Biochemist: The site on the MGS-like domain of Pasteurella multocida carbamoyl phosphate synthase large chain mixes acidic side chains, exposed backbone and greasy leucines. How does a nanobody pay for stripping water from the polar groups while covering the nonpolar ones?

The target is: ERIPKTGKVFLSVNDADKPRLLPIARQLQESGYGLCATLGTAKFLREHGVAVQIINKVREGRPNIVDAIKNGEIAMVINTVSGLAETVTDGHAIRRSALQQKVFLQTTLAGAEALAGSVEYLADSEVYSLQDLHQRLL

The starting nanobody is: QVQLVETGGGLVQPGGSLRLSCTASGFDLRYYWITWYRQAPGKQRELVAVITARRNKTNYTDSVRGRFTISRDNTKNMVYLQMNSLKPEDTAVYYCNVNYWDSWGQGTQVTVSS

Predicted starting complex, target first:
Amino acid sequence: ERIPKTGKVFLSVNDADKPRLLPIARQLQESGYGLCATLGTAKFLREHGVAVQIINKVREGRPNIVDAIKNGEIAMVINTVSGLAETVTDGHAIRRSALQQKVFLQTTLAGAEALAGSVEYLADSEVYSLQDLHQRLL
Amino acid sequence: QVQLVETGGGLVQPGGSLRLSCTASGFDLRYYWITWYRQAPGKQRELVAVITARRNKTNYTDSVRGRFTISRDNTKNMVYLQMNSLKPEDTAVYYCNVNYWDSWGQGTQVTVSS
């Protein structure tokens, strides 16, 4: 298993999941990841003091999250949105793009919680190399 | 909205020292990795130093290692870059940033010359 050490994590979750996302997002930030999210998720996180950048859904215009994944800007995707017609269509595009670009993908909050704990443990035990520092410029 | 403000730059002679400060409005710097960057005229922005959240681990680019020290004061919500033994090649605008944030502040100018 190869969890990326650096980069941005994309977050998009159902309204019901947003409170559980908050501690996950904070753990990821404390581990050095940047955060980006669709508007609704980003507004919730910002209201709770979490620095996050807004990125468009597929249907909201370009550049969107699929563009960012294809451009290599996203290290990990946490997308728990499921269910009905329009939501499913956006979720499929995001998940397909992540799989095609071999971007680390979590589709459940339980998986995202486990991921956040794993990267927190690794970040506490690691000293970043000069190469890792230079990647933050990209 | 995240806004970062860099202060403490100025004109200094070679061998001198400066201490830069990074502050933020609207969020708590304690929970973020803070990175200092610099950009000299006509050059790409380069990473200078990083301090992690929680355990305050640090690292530096080779050209400043041993001369610059990044540190954090969580009680004041501030991060510092102590720059000692300054050289003309350290002349640049210095920026702080958090965790891959896309937008940049105005920075603070450091000029090292006789």
């Amino acid at each position: 298993e190869r969890i990326p050490k650096t980069g941005k994590v994309f977050l998009s979750v159902n309204d019901a999941d947003k409170p559980r996302l908050l501690p996950i997002a904070r753990q990821l930030q404390e581990s050095g990841y940047g955060l980006c999210a669709t508007l609704g998720t980003a507004k919730f996180l910002r209201e709770h003091g979490v620095a996050v950048q807004i990125i468009n859904k597929v249907r909201e215009g370009r550049p969107n999250i699929v563009d960012a994944i294809k451009n290599g800007e996203i290290a990990m995707v946490i997308n728990t949105v499921s269910g009905l017609a329009e939501t499913v269509t956006d979720g499929h595009a995001i998940r397909r793009s992540a799989l095609q670009q071999k971007v680390f993908l979590q589709t459940t909050l339980a998986g995202a919680e486990a991921l956040a704990g794993s990267v927190e443990y690794l970040a506490d035990s690691e000293v970043y190399s000069l190469q890792d520092l230079h990647q933050r410029l990209l | 909205q995240v806004q970062l403000v860099e202060t403490g730059g100025g004109l200094v002679q070679p061998g001198g020292s400066l201490r830069l400060s990074c502050t933020a409005s609207g969020f708590d710097l304690r929970y973020y990795w803070i990175t200092w960057y610099r950009q000299a005229p006509g050059k790409q922005r380069e990473l200078v130093a990083v301090i992690t959240a929680r355990r305050n681990k640090t690292n530096y680019t080779d050209s400043v290692r041993g001369r610059f020290t990044i540190s954090r004061d969580n009680t004041k919500n501030m991060v510092y870059l102590q720059m000692n033994s300054l050289k003309p090649e350290d002349t640049a605008v210095y920026y702080c940033n958090v965790n891959y944030w896309d937008s940049w502040g105005q920075g603070t100018q450091v000029t090292v010359s006789s």

Structural biologist: We can compare each design with the template, meaning the best binder so far. All the structures and binding outcomes here are computed predictions, not measurements. Numbering runs sequentially along each chain, without an antibody scheme.

Biochemist: Binder Asn99, in CDR3, hydrogen-bonds to the backbone of target Gln29 and Tyr33 and rests against Gly32 and Tyr33. Does the p.Asn99Ser design retain less affinity than the template?

Structural biologist: Yes, it is predicted to retain less. Serine only grazes target Gly32 and Gly34, and is probably too short to fill the space or reach those backbone groups.

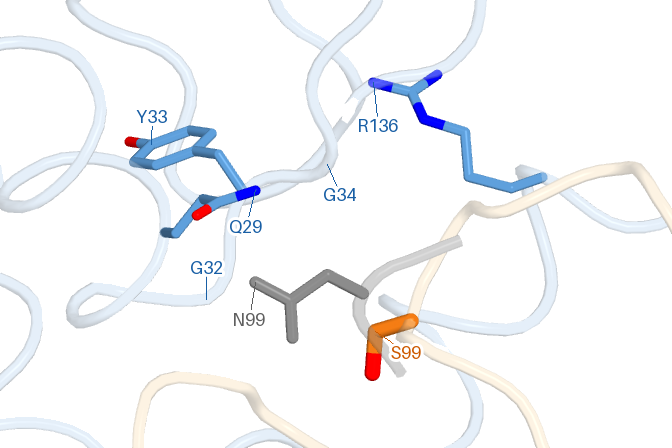
The p.Asn99Ser change, old side chain gray and new one orange, with target Gln29, Gly32, Tyr33 and Gly34 in blue. Here and below, any dashes link polar atoms that lie close in one sampled model; the description keeps to bonds found in a majority of the models.

Biochemist: In CDR1, binder Tyr31 lies against target Glu30. Is p.Tyr31Asn worth it?

Structural biologist: Probably not; binding is predicted to fall. Asparagine makes only glancing contact with target Gln29 and Glu30, which suggests the ring supplies useful surface against this helix.

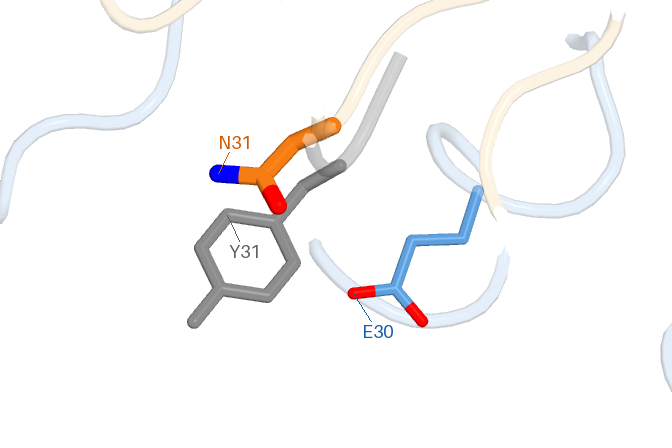
The p.Tyr31Asn change beside target Glu30.

Biochemist: Binder Arg54, in CDR2, forms salt bridges with target Glu120 and Asp124, while binder Trp101 covers target Ala51, Val52 and Gln53. Does p.Arg54Ser with p.Trp101Ile reduce binding?

Structural biologist: Yes, predicted binding drops sharply. No reliable arrangement of the complex emerges, so there are no new contacts to interpret. Losing the charge, the large ring or both could be responsible.

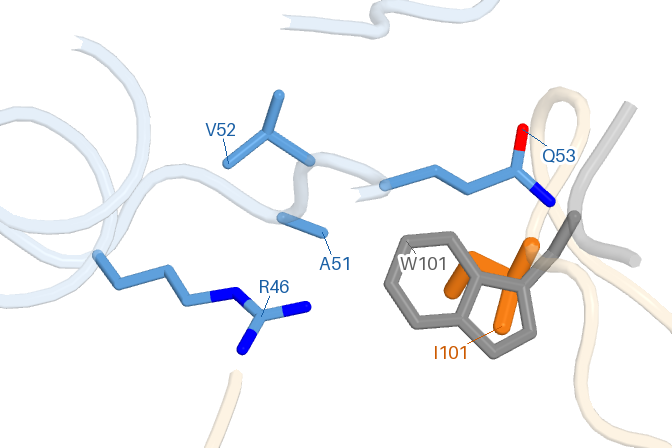
The p.Trp101Ile change near target Ala51, Val52 and Gln53.

Biochemist: Binder Asn59, in CDR2, hydrogen-bonds to the backbone of target Tyr128. Is complex formation favoured or disfavoured by p.Asn59Ile?

Structural biologist: Favoured, in the prediction, and this design becomes the template. Isoleucine gives up the hydrogen bond and settles against target Leu133. Covering that leucine plausibly earns more than a polar bond for which water competes.

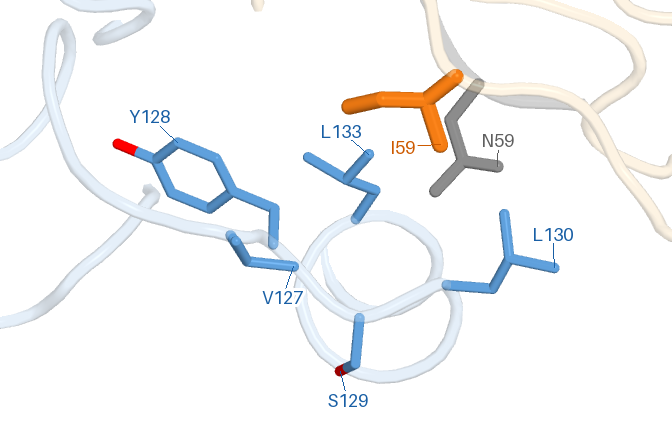
The p.Asn59Ile change near target Tyr128, Leu130 and Leu133.

Biochemist: Besides its salt bridges, binder Arg54 leans on target Glu30 and Glu120. Should I expect p.Arg54Ala alone to boost binding?

Structural biologist: No, expect a steep decline. The binder can no longer be placed with confidence. A methyl group offers neither reach nor charge, so the acidic patch presumably loses an important partner.

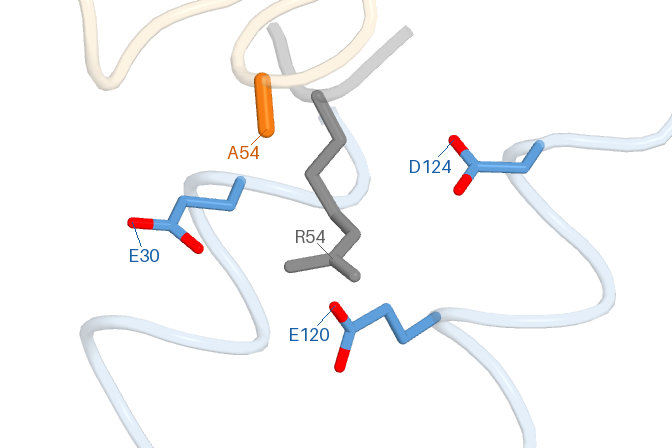
The p.Arg54Ala change with target Glu30, Glu120 and Asp124.

Biochemist: Take p.Arg54Lys, at that same acidic patch, together with p.Tyr100Phe. Binder Tyr100, in CDR3, hydrogen-bonds to target Thr6 and the Gly7 backbone, and also touches Lys8, Gly34 and Arg136. Does this design retain less affinity than the template?

Structural biologist: Yes, far less is predicted. Lysine bridges to target Glu120 but not Asp124, and phenylalanine, lacking the hydroxyl, trades tyrosine's contacts for target Leu133. Charge alone may be insufficient at binder position 54, but the paired changes prevent assigning blame.

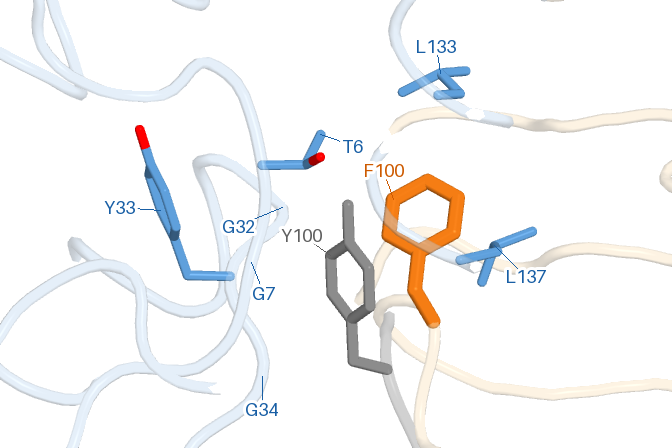
The p.Tyr100Phe change near target Thr6, Gly7 and Leu133.

Biochemist: Binder Trp33, in CDR1, hydrogen-bonds to the backbone of target Glu30 and lies across Ser31, Gly32 and Tyr128. Is p.Trp33Tyr worth making?

Structural biologist: Probably not; binding is predicted to fall a long way, with no trustworthy pose. Tyrosine is also aromatic and can donate a hydrogen bond, so I infer that the indole's particular breadth and donor position matter.

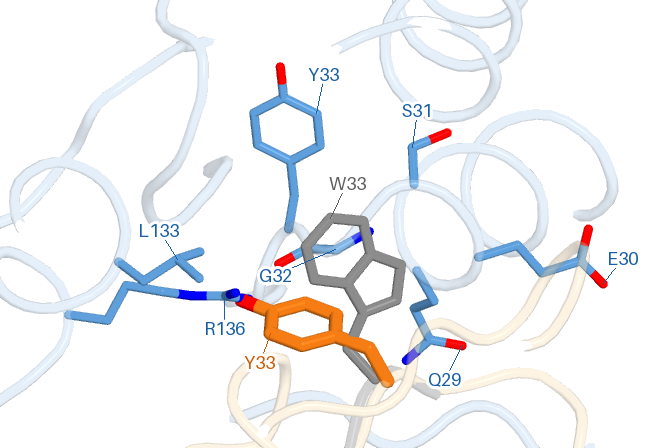
The p.Trp33Tyr change, laid onto the earlier design's pose, with target Glu30, Ser31 and Gly32.

Biochemist: In this template, binder Tyr31 rests on target Glu30 and their backbones share a hydrogen bond, while binder Tyr100 bonds to target Thr6 and Gly7. Does p.Tyr31Trp with p.Tyr100Phe reduce binding?

Structural biologist: Yes, it reduces modelled binding. Tryptophan still touches target Glu30 but without the backbone bond, and phenylalanine sits against target Leu133 and Arg136. Lost hydrogen bonding at either position could explain the decline.

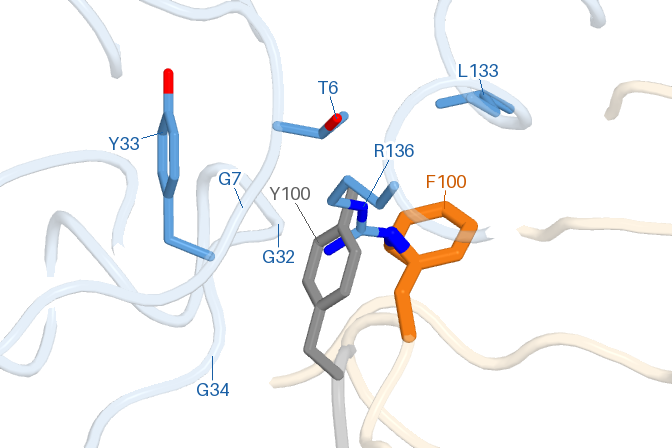
The p.Tyr100Phe change near target Thr6, Gly7, Leu133 and Arg136.

Biochemist: What about p.Arg54Asn, replacing the binder arginine that pairs with target Glu120 and Asp124? Is complex formation favoured or disfavoured?

Structural biologist: Strongly disfavoured, by the prediction. Asparagine scarcely reaches target Glu30, Glu120 or Asp124. Taken with alanine, this suggests that polarity cannot stand in for a long, positively charged side chain.

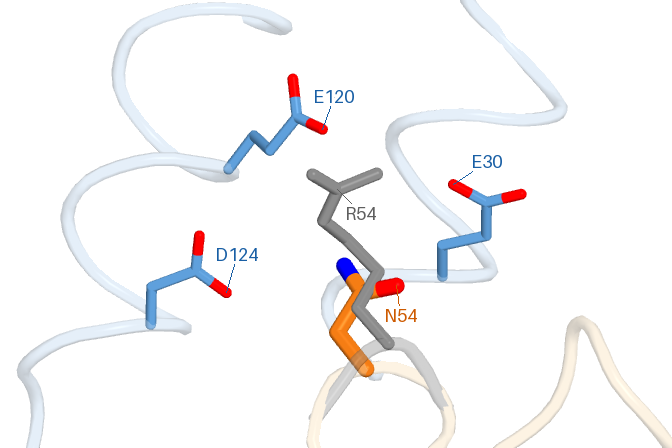
The p.Arg54Asn change with target Glu30, Glu120 and Asp124.

Biochemist: Neighbouring binder Arg55 also forms a salt bridge with target Asp124. Should I expect a boost from p.Arg55Phe combined with p.Tyr100Phe, at the tyrosine bonded to target Thr6 and Gly7?

Structural biologist: No, expect a large decline. Binder Phe55 touches target Asp124 but cannot pair with its charge, and binder Phe100 again moves to target Leu133. Both changes remove polar interactions, and either may be costly.

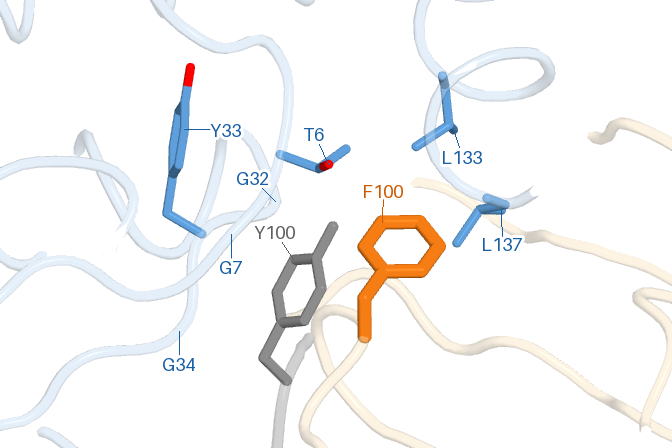
The p.Tyr100Phe change near target Thr6, Gly7, Leu133 and Leu137.

Biochemist: Consider p.Tyr31His with p.Tyr100His. The first tyrosine contacts target Glu30, and the second the region around target Thr6 and Gly7. Does this design retain less affinity than the template?

Structural biologist: No, it is predicted to hold more, and it becomes the template. Binder His31 keeps the backbone bond to target Glu30, adds a hydrogen bond to its side chain and touches Arg26. Binder His100 preserves the bonds to target Thr6 and Gly7, adds one to the Arg136 backbone, and bonds through its own backbone to target Gln53. Compact rings that can donate and accept hydrogen bonds seem to suit these polar spots, though neither change can take the credit alone.

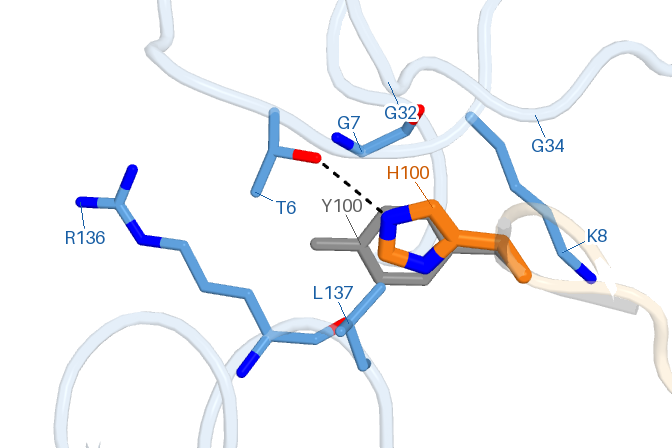
The p.Tyr100His change near target Thr6, Gly7, Lys8 and Arg136.

Biochemist: Binder Asn99 still bonds to the backbone of target Gln29 and Tyr33. Would p.Asn99Lys be worthwhile?

Structural biologist: Probably not; a large fall in binding is predicted. Lysine bonds to the backbone of target Leu133 instead, and binder His100 loses its bond to target Gln53. A long, charged side chain likely fits poorly here and disturbs CDR3.

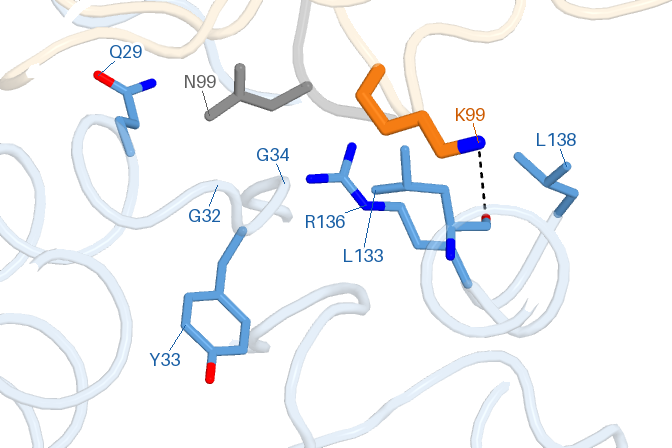
The p.Asn99Lys change near target Gln29, Gly32, Tyr33 and Leu133.

Biochemist: Binder His31 engages target Arg26 and Glu30, and binder Val50, in CDR2, touches target Leu133. Does p.His31Arg with p.Val50His reduce binding?

Structural biologist: Yes, the computed loss is severe, and the binder's placement is too uncertain to read contacts from. The new arginine might repel target Arg26, or histidine might be too bulky and polar beside target Leu133, but both ideas are conjecture.

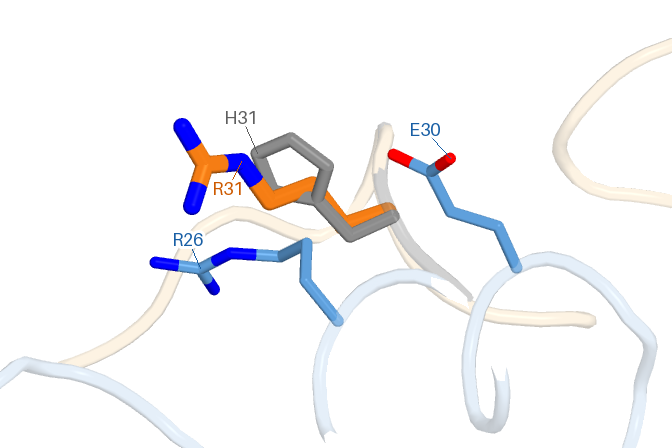
The p.His31Arg change, laid onto the earlier design's pose, with target Arg26 and Glu30.

Biochemist: And p.His31Leu alone, at the histidine that hydrogen-bonds to target Glu30? Does it favour or disfavour the complex?

Structural biologist: It is predicted to disfavour it heavily. Leucine still lies against target Glu30, but the hydrogen bonds and the Arg26 contact disappear. Since asparagine also fares poorly here, the position seems to prefer a ring with a polar group.

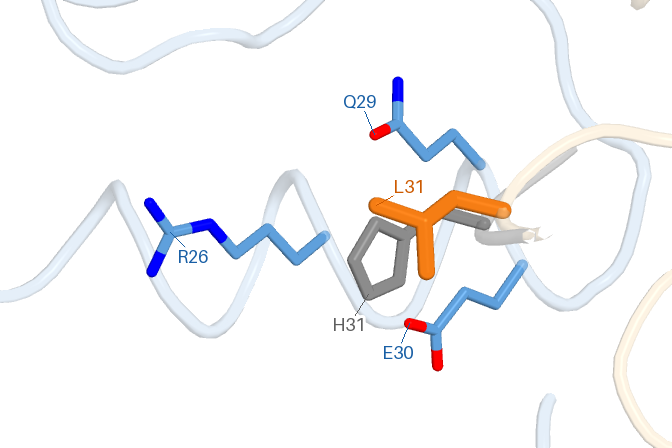
The p.His31Leu change with target Arg26, Gln29 and Glu30.

Biochemist: Binder Asn99 sits over target Gly32, bonded to the Gln29 and Tyr33 backbone. Should I expect p.Asn99Leu to boost binding?

Structural biologist: Yes, a boost is predicted, and the change is kept. Leucine forgoes those bonds and nestles against target Gly32 and Leu133, while binder His100 gains a backbone bond to target Gln135. With serine too small and lysine long and charged, the likely preference is for uncharged bulk that fills the space.

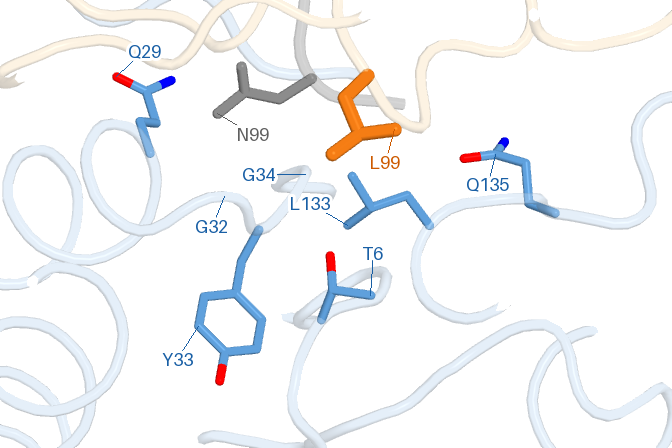
The p.Asn99Leu change near target Gly32, Leu133 and Gln135.

Biochemist: Which design is best overall?

Structural biologist: The one carrying p.Tyr31His, p.Asn59Ile, p.Asn99Leu and p.Tyr100His. It is predicted to bind far better than the starting nanobody, and its interface is modelled with confidence.

Its sequence is: QVQLVETGGGLVQPGGSLRLSCTASGFDLRHYWITWYRQAPGKQRELVAVITARRNKTIYTDSVRGRFTISRDNTKNMVYLQMNSLKPEDTAVYYCNVLHWDSWGQGTQVTVSS

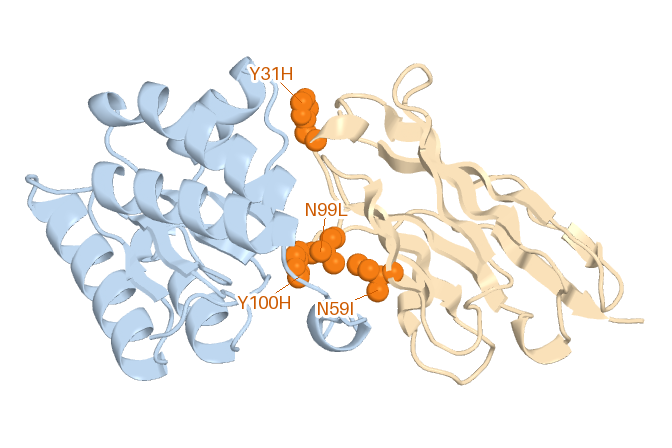
The whole final complex, target pale blue and binder pale orange, with side chains that differ from the start as orange spheres.

Biochemist: So what does this target want from a binder?

Structural biologist: The predictions favour keeping binder Arg54 against target Glu120 and Asp124, and binder Trp33 over the target backbone around Glu30 to Gly32. They favour polar rings at binder positions 31 and 100, with the histidine pair doing best. Near target Leu130 and Leu133 they favour branched hydrophobic side chains, even at the price of hydrogen bonds: in the final complex, binder Ile59 covers the first leucine and binder Leu99 the second.

They disfavour short, neutral residues at binder position 54, tyrosine at 33, asparagine or leucine at 31, and serine or lysine at 99. Every design with binder Phe100 loses ground, though always alongside another change. Binder Val50, Arg55 and Trp101 also look worth keeping, with the same caveat that their individual contributions are unresolved.